# Single replacements in a minibinder against bacterial ribonuclease P protein

The target is the protein component of bacterial ribonuclease P.

Target sequence: MLPRHERLRRRKDFLACYQEGKTYAQAHLVLYVRPQASGRRFGFVVGKKVGKAVVRNRVKRRLRAACRECLPNLSDGFDAVFVARKNAAEADYHQLLREMQSLFQSAKVWKVSAEP

Starting binder sequence: GDLRDEDFELAAEMTDLVGSAMLIAKAGGPTALRQAQRVYRKFEKLARKFLRVAERTGDQDLIDFAQRLVAYFRGAFRDAFRQILQ

Backbone model:
């Protein structure tokens, strides 16, 4: 999973992403991104409207795994919060991964390759 | 410090509604304004509940958090409406 240094954990850090960041949306996920001087931190919010505890934990694990898969392609210098939309449990892993990649690209934190 | 479950729950519901408004605005079309207005009405009901819950705690840090978060979300809806109406 994500290293401990890359996890958002404090109310003030989540609030800063909401207040200072930009918002991007997909069918099953919303992303808030704010600039930082260096490093990266990620938060994952899965509310009770998504499902019971076991479902919410599964969605959260999938989001963390998808984010870890994206790490080699990401630039540095930002904090991000992913919020699962209420229908997020209906998406399979690959759909969540594709949406997450699209969100990172929209936020301009996806590294650009020489050949698309 | 850490976010409480109640903060996450209402914030997550409001965020879902903001996401819907953003996608409605991106898609556009003849019903976009009506759809976004319906989503906004649901959002305002939750936002008012969130502010009331925070105020009942008497916890000024929670009250400030709730006010700032609701203000941010209201801004996101204004942006979505602006995009629909342009």
């Amino acid at each position: 999973m994500l290293p401990r240094h890359e996890r958002l954990r404090r109310r003030k850090d989540f609030l800063a992403c909401y207040q200072e960041g930009k918002t991007y949306a997909q069918a099953h996920l919303v992303l808030y991104v704010r600039p930082q001087a260096s490093g990266r931190r990620f938060g994952f919010v899965v509310g009770k409207k998504v499902g019971k505890a076991v479902v919410r934990n599964r969605v959260k694990r999938r989001l963390r795994a998808a984010c870890r898969e994206c790490l080699p392609n990401l630039s540095d210098g930002f904090d991000a919060v992913f919020v699962a939309r209420k229908n997020a449990a209906e998406a399979d892993y690959h759909q969540l991964l594709r949406e997450m990649q699209s969100l990172f690209q929209s936020a301009k934190v996806w590294k650009v390759s020489a050949e698309p | 410090g850490d976010l409480r479950d109640e903060d996450f729950e209402l914030a997550a519901e409001m965020t879902d509604l903001v996401g819907s408004a953003m996608l409605i605005a991106k898609a556009g079309g003849p019903t976009a304004l009506r759809q976004a207005q319906r989503v906004y009405r649901k959002f305002e009901k939750l936002a008012r509940k969130f502010l009331r819950v925070a105020e009942r705690t008497g916890d000024q840090d929670l009250i400030d958090f709730a006010q700032r978060l609701v203000a941010y979300f209201r801004g996101a809806f204004r942006d979505a409406f602006r995009q629909i109406l342009q």

Every structure and binding outcome described here comes from computation rather than experiment.

## Trial 1: Glu13Leu

The predicted effect of Glu13Leu is that binding gets much weaker than in the parent, the best design so far, which here is the starting binder. Glu13, on the binder's first helix, lies against target Lys49 and forms a salt bridge with it. Leucine cannot pair with a positive charge, which may account for the loss. The variant cannot be placed reliably on the target, however, so its contacts are unknown. Glu13 stays.

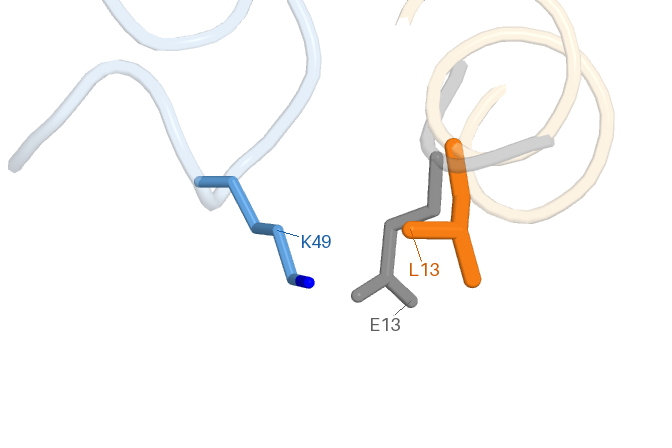
Glu13Leu beside target Lys49, with the old side chain in gray, the new one in orange and the target in blue. The close-ups each come from a single predicted structure, whose polar contacts are dashed; the text counts only contacts that most of the models share.

## Trial 2: Leu3Glu

The Leu3Glu variant is expected to bind the target about as well as the parent. Leu3, in the binder's opening loop, rests against target Arg11 and Phe14, whereas glutamate finds no lasting partner. Nearby contacts rearrange: target Arg11 loses binder Gly1 and Phe65 but gains a salt bridge with Asp5 and packing from Phe8. These exchanges may cancel out. The replacement is not carried forward.

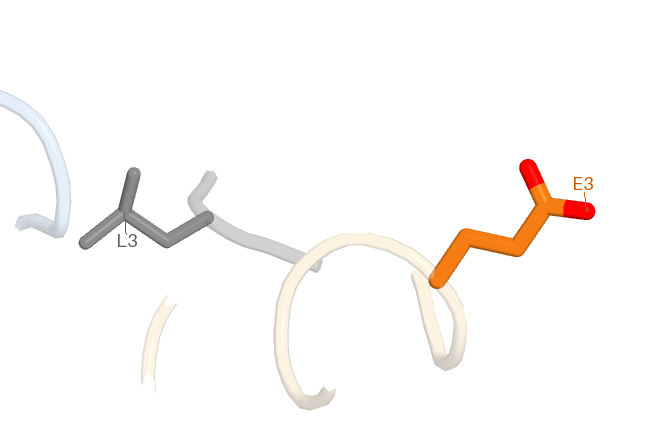
Leu3Glu, with the old binder overlaid on the new pose and no target residue near enough to draw.

## Trial 3: Asp2Gln

With Asp2Gln introduced, the binder's predicted affinity holds steady. Asp2, in the same loop, only grazes target Arg9, Arg10 and Arg11. Gln2 hydrogen-bonds to target Arg11 through its own backbone, and binder Tyr72 gains a hydrogen bond to the backbone of target Tyr18. Added hydrogen bonds need not help, since polar groups give up bonds to water to form them. The parent is unchanged.

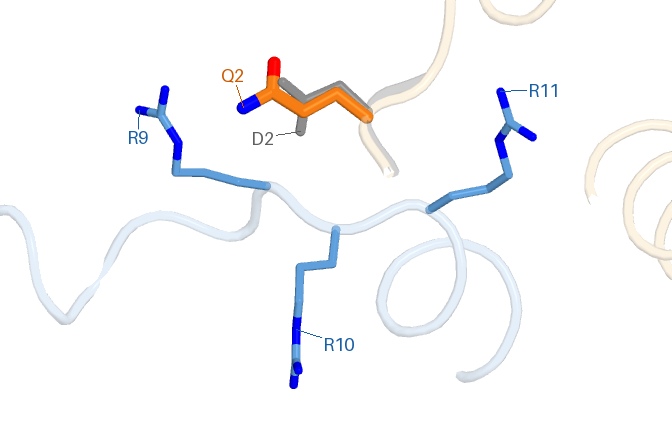
Asp2Gln with target Arg9, Arg10 and Arg11.

## Trial 4: Ala11Ile

After Ala11Ile, the binder is expected to show a large gain in affinity over the parent. On helix 1, the small methyl group of Ala11 hardly reaches target Tyr18, while isoleucine packs against it. Covering an aromatic side chain with a larger hydrophobic group shields nonpolar surface from water, a plausible source of the gain.

The start of the binder adjusts too. Leu3 trades its packing against target Arg11 and Phe14 for target Leu15. Target Arg11 loses its hydrogen bond with binder Gly1 but gains one with the Leu3 backbone, along with a salt bridge to Asp5. This variant becomes the parent.

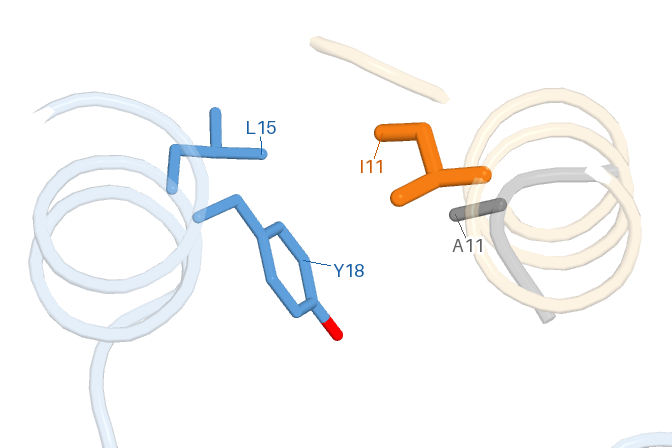
Ala11Ile with target Leu15 and Tyr18.

## Trial 5: Ala76Ile

Next is Ala76Ile, and predicted affinity for the target improves. Ala76, on the binder's third helix, has no persistent contact with the target, and isoleucine only just reaches target Thr23. Elsewhere, binder Asp2 settles against target Arg11, binder Phe8 exchanges target Leu15 for Phe14, and binder Arg68 eases away from target Gln19. The larger side chain may alter how the helices sit, but the contacts do not clearly explain the gain. Ile76 joins Ile11 in the parent.

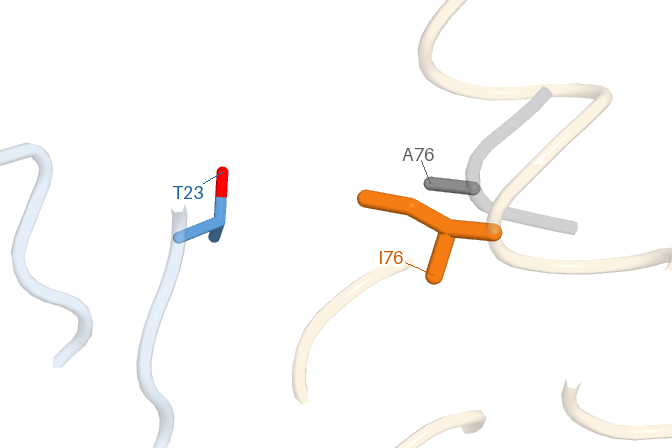
Ala76Ile with target Thr23.

## Trial 6: Asp16Glu

All told, the Asp16Glu variant is predicted to bind the target far more weakly than the parent. Asp16, on helix 1, packs against target Arg85 and Lys86 and forms a salt bridge with Arg85. Its backbone also hydrogen-bonds to that arginine, and its side chain to the backbone of Lys86.

Glutamate keeps the packing and the salt bridge but loses both hydrogen bonds. The charge is the same, so the extra methylene group probably spoils a close geometric fit. Even a conservative replacement can be costly at such a site. Asp16 stays.

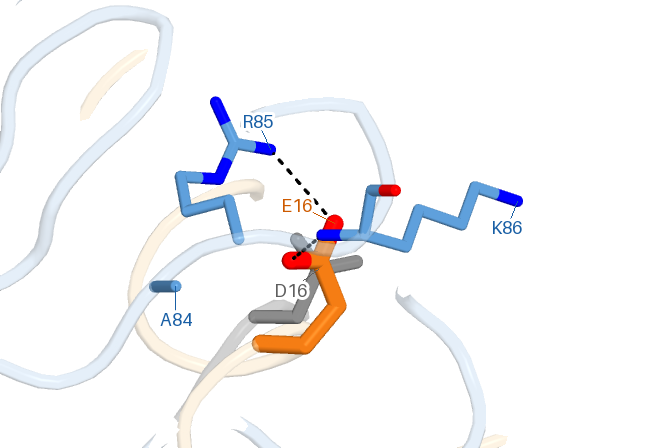
Asp16Glu with target Ala84, Arg85 and Lys86.

## Trial 7: Tyr72Lys

The expected effect of Tyr72Lys is that binding gets stronger. In the parent, Tyr72 on helix 3 hydrogen-bonds to both the side chain and the backbone of target Thr23. Lysine instead bonds to the backbone of target Tyr18 and Gly21.

These residues lie where a target helix ends in a loop. Such sites often expose carbonyl oxygens, which may suit lysine's flexible, positively charged hydrogen-bond donor. Among other shifts, the backbone of binder Leu69 gains a hydrogen bond to target Gln19. Lys72 is carried forward with both isoleucines.

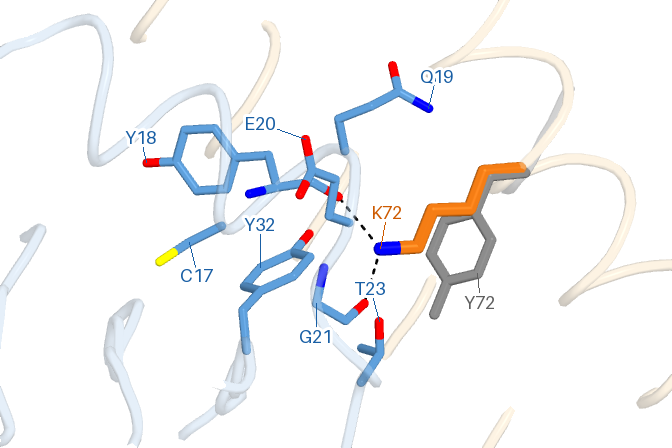
Tyr72Lys with nearby target residues, including Tyr18, Gln19, Gly21 and Thr23.

## Trial 8: Gly19Ala

The Gly19Ala variant is predicted to bind about as well as the parent. Gly19, on helix 1, makes only glancing contact with target Ala25, Val30 and Arg85. Alanine's methyl group rests against that arginine without changing other contacts. There seems to be room for it, but little to gain. The parent keeps glycine.

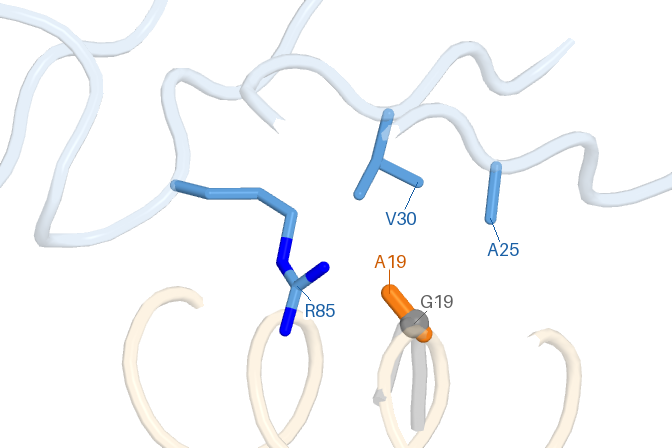
Gly19Ala with target Ala25, Val30 and Arg85.

## Trial 9: Ser20Glu

With Ser20Glu introduced, computed affinity stays level. Ser20, on helix 1, hydrogen-bonds to target Arg85, and glutamate turns this into a salt bridge. Meanwhile, the backbone of binder Asp16 loses its hydrogen bond to the same arginine. A second acid may add little when the positive charge already has a partner. Ser20 is retained.

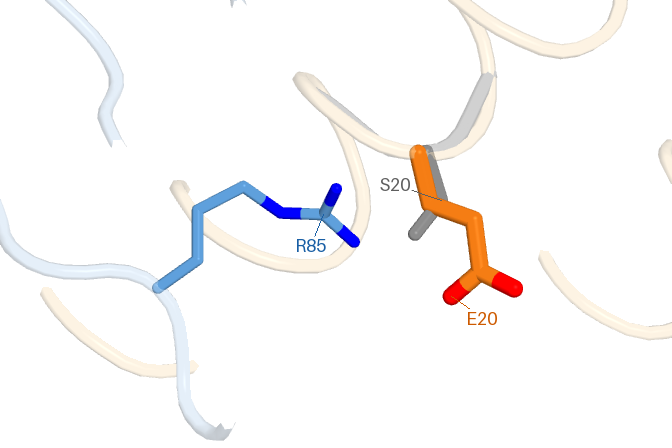
Ser20Glu with target Arg85.

## Trial 10: Arg68Lys

After Arg68Lys, the binder is expected to match the parent in affinity. Arg68, on helix 3, only brushes target Gln19. Lysine keeps the positive charge and packs against that glutamine, but the hydrogen bond to it from the backbone of binder Leu69 disappears. The trade appears roughly even, and Arg68 stays.

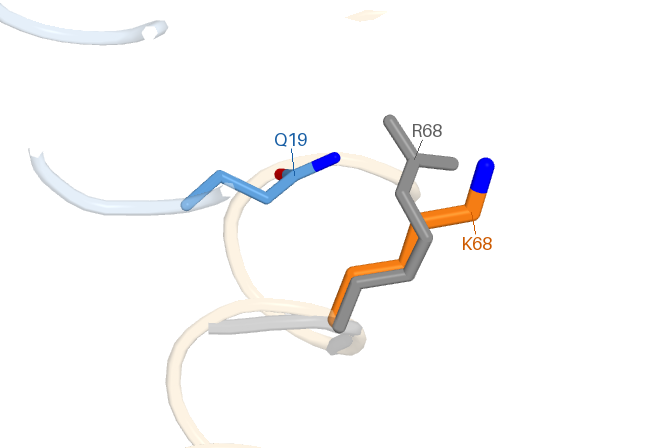
Arg68Lys with target Gln19.

## Trial 11: Asp2Glu

For Asp2Glu, predicted affinity is maintained. In this parent, Asp2 in the opening loop has no stable target contact, and the longer glutamate merely skims target Arg11. The same chemical change is very costly at binder position 16, which suggests that length matters most where a side chain is already closely fitted. The replacement is not kept.

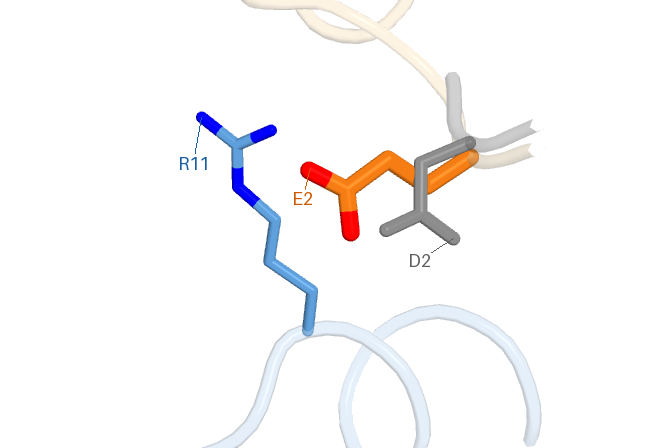
Asp2Glu with target Arg11.

## Trial 12: Arg4Gln

Overall, the Arg4Gln variant is predicted to bind much like the parent. Either residue at this binder loop position makes only marginal contact with target Arg11. Removing a positive charge near another could relieve repulsion, but these two probably meet too loosely for it to matter. Arg4 remains.

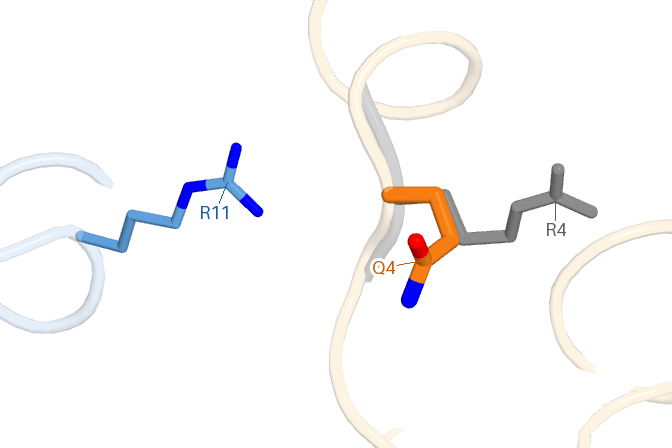
Arg4Gln with target Arg11.

## Trial 13: Gly19Tyr

The predicted effect of Gly19Tyr is that binding gets much weaker than in the parent. Where glycine leaves helix 1 scarcely touching the target, tyrosine presses against target Thr23, Ala25 and Val30. Binder Met22 then loses its packing with Thr23 and Ala25, and binder Leu23 loses Ala25. Since alanine is tolerated here, the trouble is probably bulk: the ring seems to make its own contacts by displacing those of its neighbors. Gly19 stays.

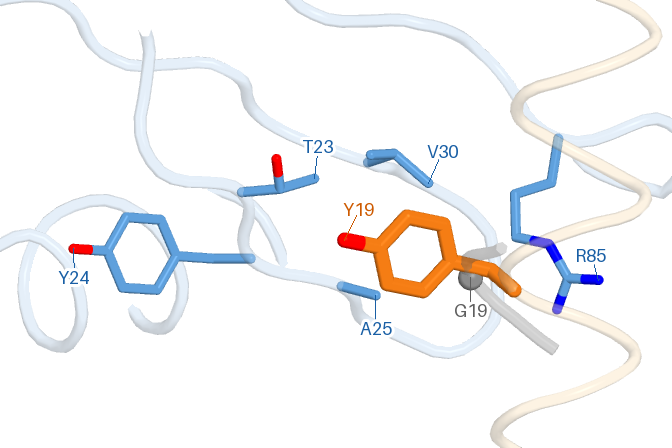
Gly19Tyr with target Thr23, Tyr24, Ala25, Val30 and Arg85.

## Trial 14: Thr15Ile

The Thr15Ile variant is expected to bind about as avidly as the parent. Thr15, on helix 1, sits against Val30, Tyr32 and Val83 in the target's strands and hydrogen-bonds to Tyr32. Isoleucine preserves the packing and also reaches target Tyr18, but has no hydroxyl for the hydrogen bond. Binder Phe73 loses contact with target Tyr32, while binder Lys72 gains contacts with target Gln19. The gains plausibly offset the losses, and the parent keeps Thr15.

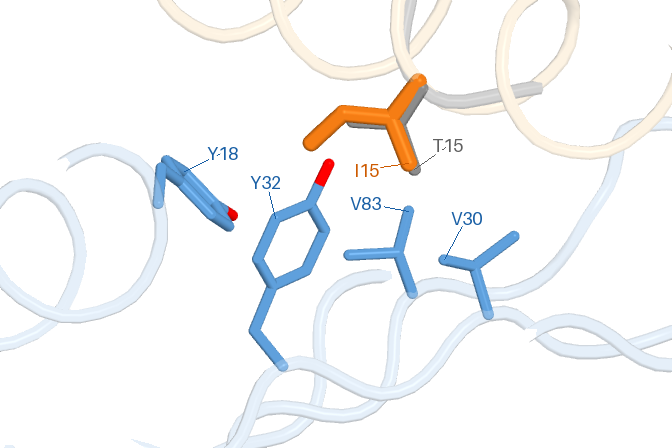
Thr15Ile with target Tyr18, Val30, Tyr32 and Val83.

## Trial 15: Phe65Tyr

With Phe65Tyr introduced, modeled affinity is essentially unchanged. Phe65, on helix 3, lies against target Leu15 and Gln19. Tyrosine keeps both contacts and adds a hydrogen bond to the backbone of that leucine, and binder Lys72 also comes to rest on the glutamine. The new bond may only repay the cost of taking the hydroxyl out of water. Phe65 is retained.

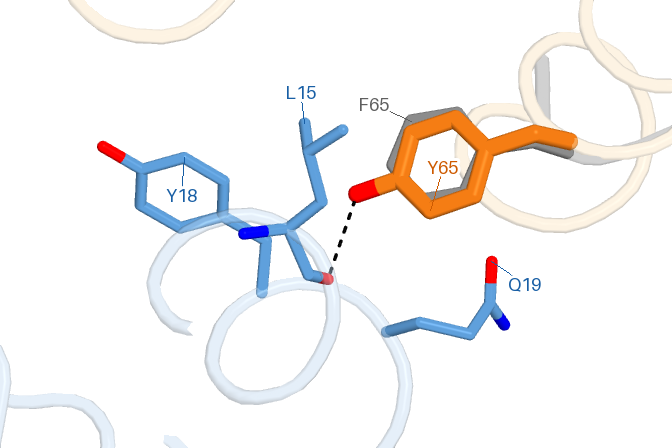
Phe65Tyr with target Leu15, Tyr18 and Gln19.

## Trial 16: Ser20Trp

After Ser20Trp, affinity is expected to be on a par with the parent's. Tryptophan gives up serine's hydrogen bond to target Arg85 and touches it only lightly, so its bulk presumably lies clear of the interface. Binder Asp16 loses its backbone hydrogen bond to target Arg85 and its packing against target Lys86.

Asp16 still bonds to the Lys86 backbone, as it does with Ser20Glu. That makes this bond the likelier of the two hydrogen bonds to explain the Asp16Glu result. The parent keeps Ser20.

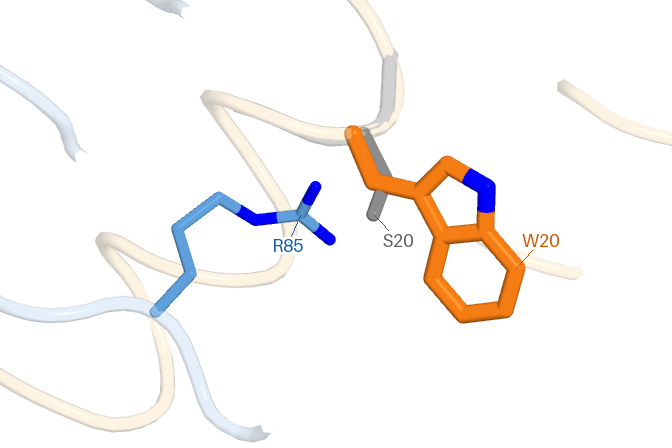
Ser20Trp with target Arg85.

## The resulting design

The best design is Ala11Ile + Tyr72Lys + Ala76Ile. It is predicted to bind far more strongly than the starting binder, and its interface is modeled with confidence.

Final binder sequence: GDLRDEDFELIAEMTDLVGSAMLIAKAGGPTALRQAQRVYRKFEKLARKFLRVAERTGDQDLIDFAQRLVAKFRGIFRDAFRQILQ

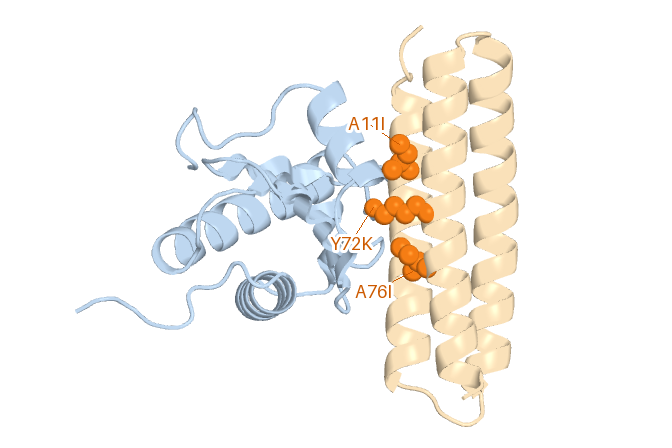
The final complex, with the target in pale blue, the binder in pale orange and the side chains from Ala11Ile + Tyr72Lys + Ala76Ile as orange spheres.

## What this target wants from a binder

The predictions favor hydrophobic cover for target Tyr18, supplied by binder Ile11 together with Phe8 and Leu69. Beside it, the target's strands accept threonine or isoleucine at binder position 15. On helix 3, the predictions favor lysine at 72 to reach the backbone of target Tyr18 and Gly21, and isoleucine over alanine at 76, for reasons that remain unclear. Phenylalanine and tyrosine serve equally at 65.

Facing the target's basic residues, the predictions favor two acids on helix 1. Position 16 needs the short reach of aspartate to fit target Arg85 and Lys86. Position 13 prefers glutamate to leucine beside target Lys49, although the final model shows packing there without a salt bridge. The replacements tried at binder positions 2, 3, 4, 20 and 68 make little predicted difference, even when they add a contact.

The changes to avoid, by these predictions, are exchanging Glu13 for a hydrophobic residue such as leucine, lengthening Asp16, and adding bulk at binder position 19, where glycine or alanine leaves Met22 and Leu23 room to lie against the target.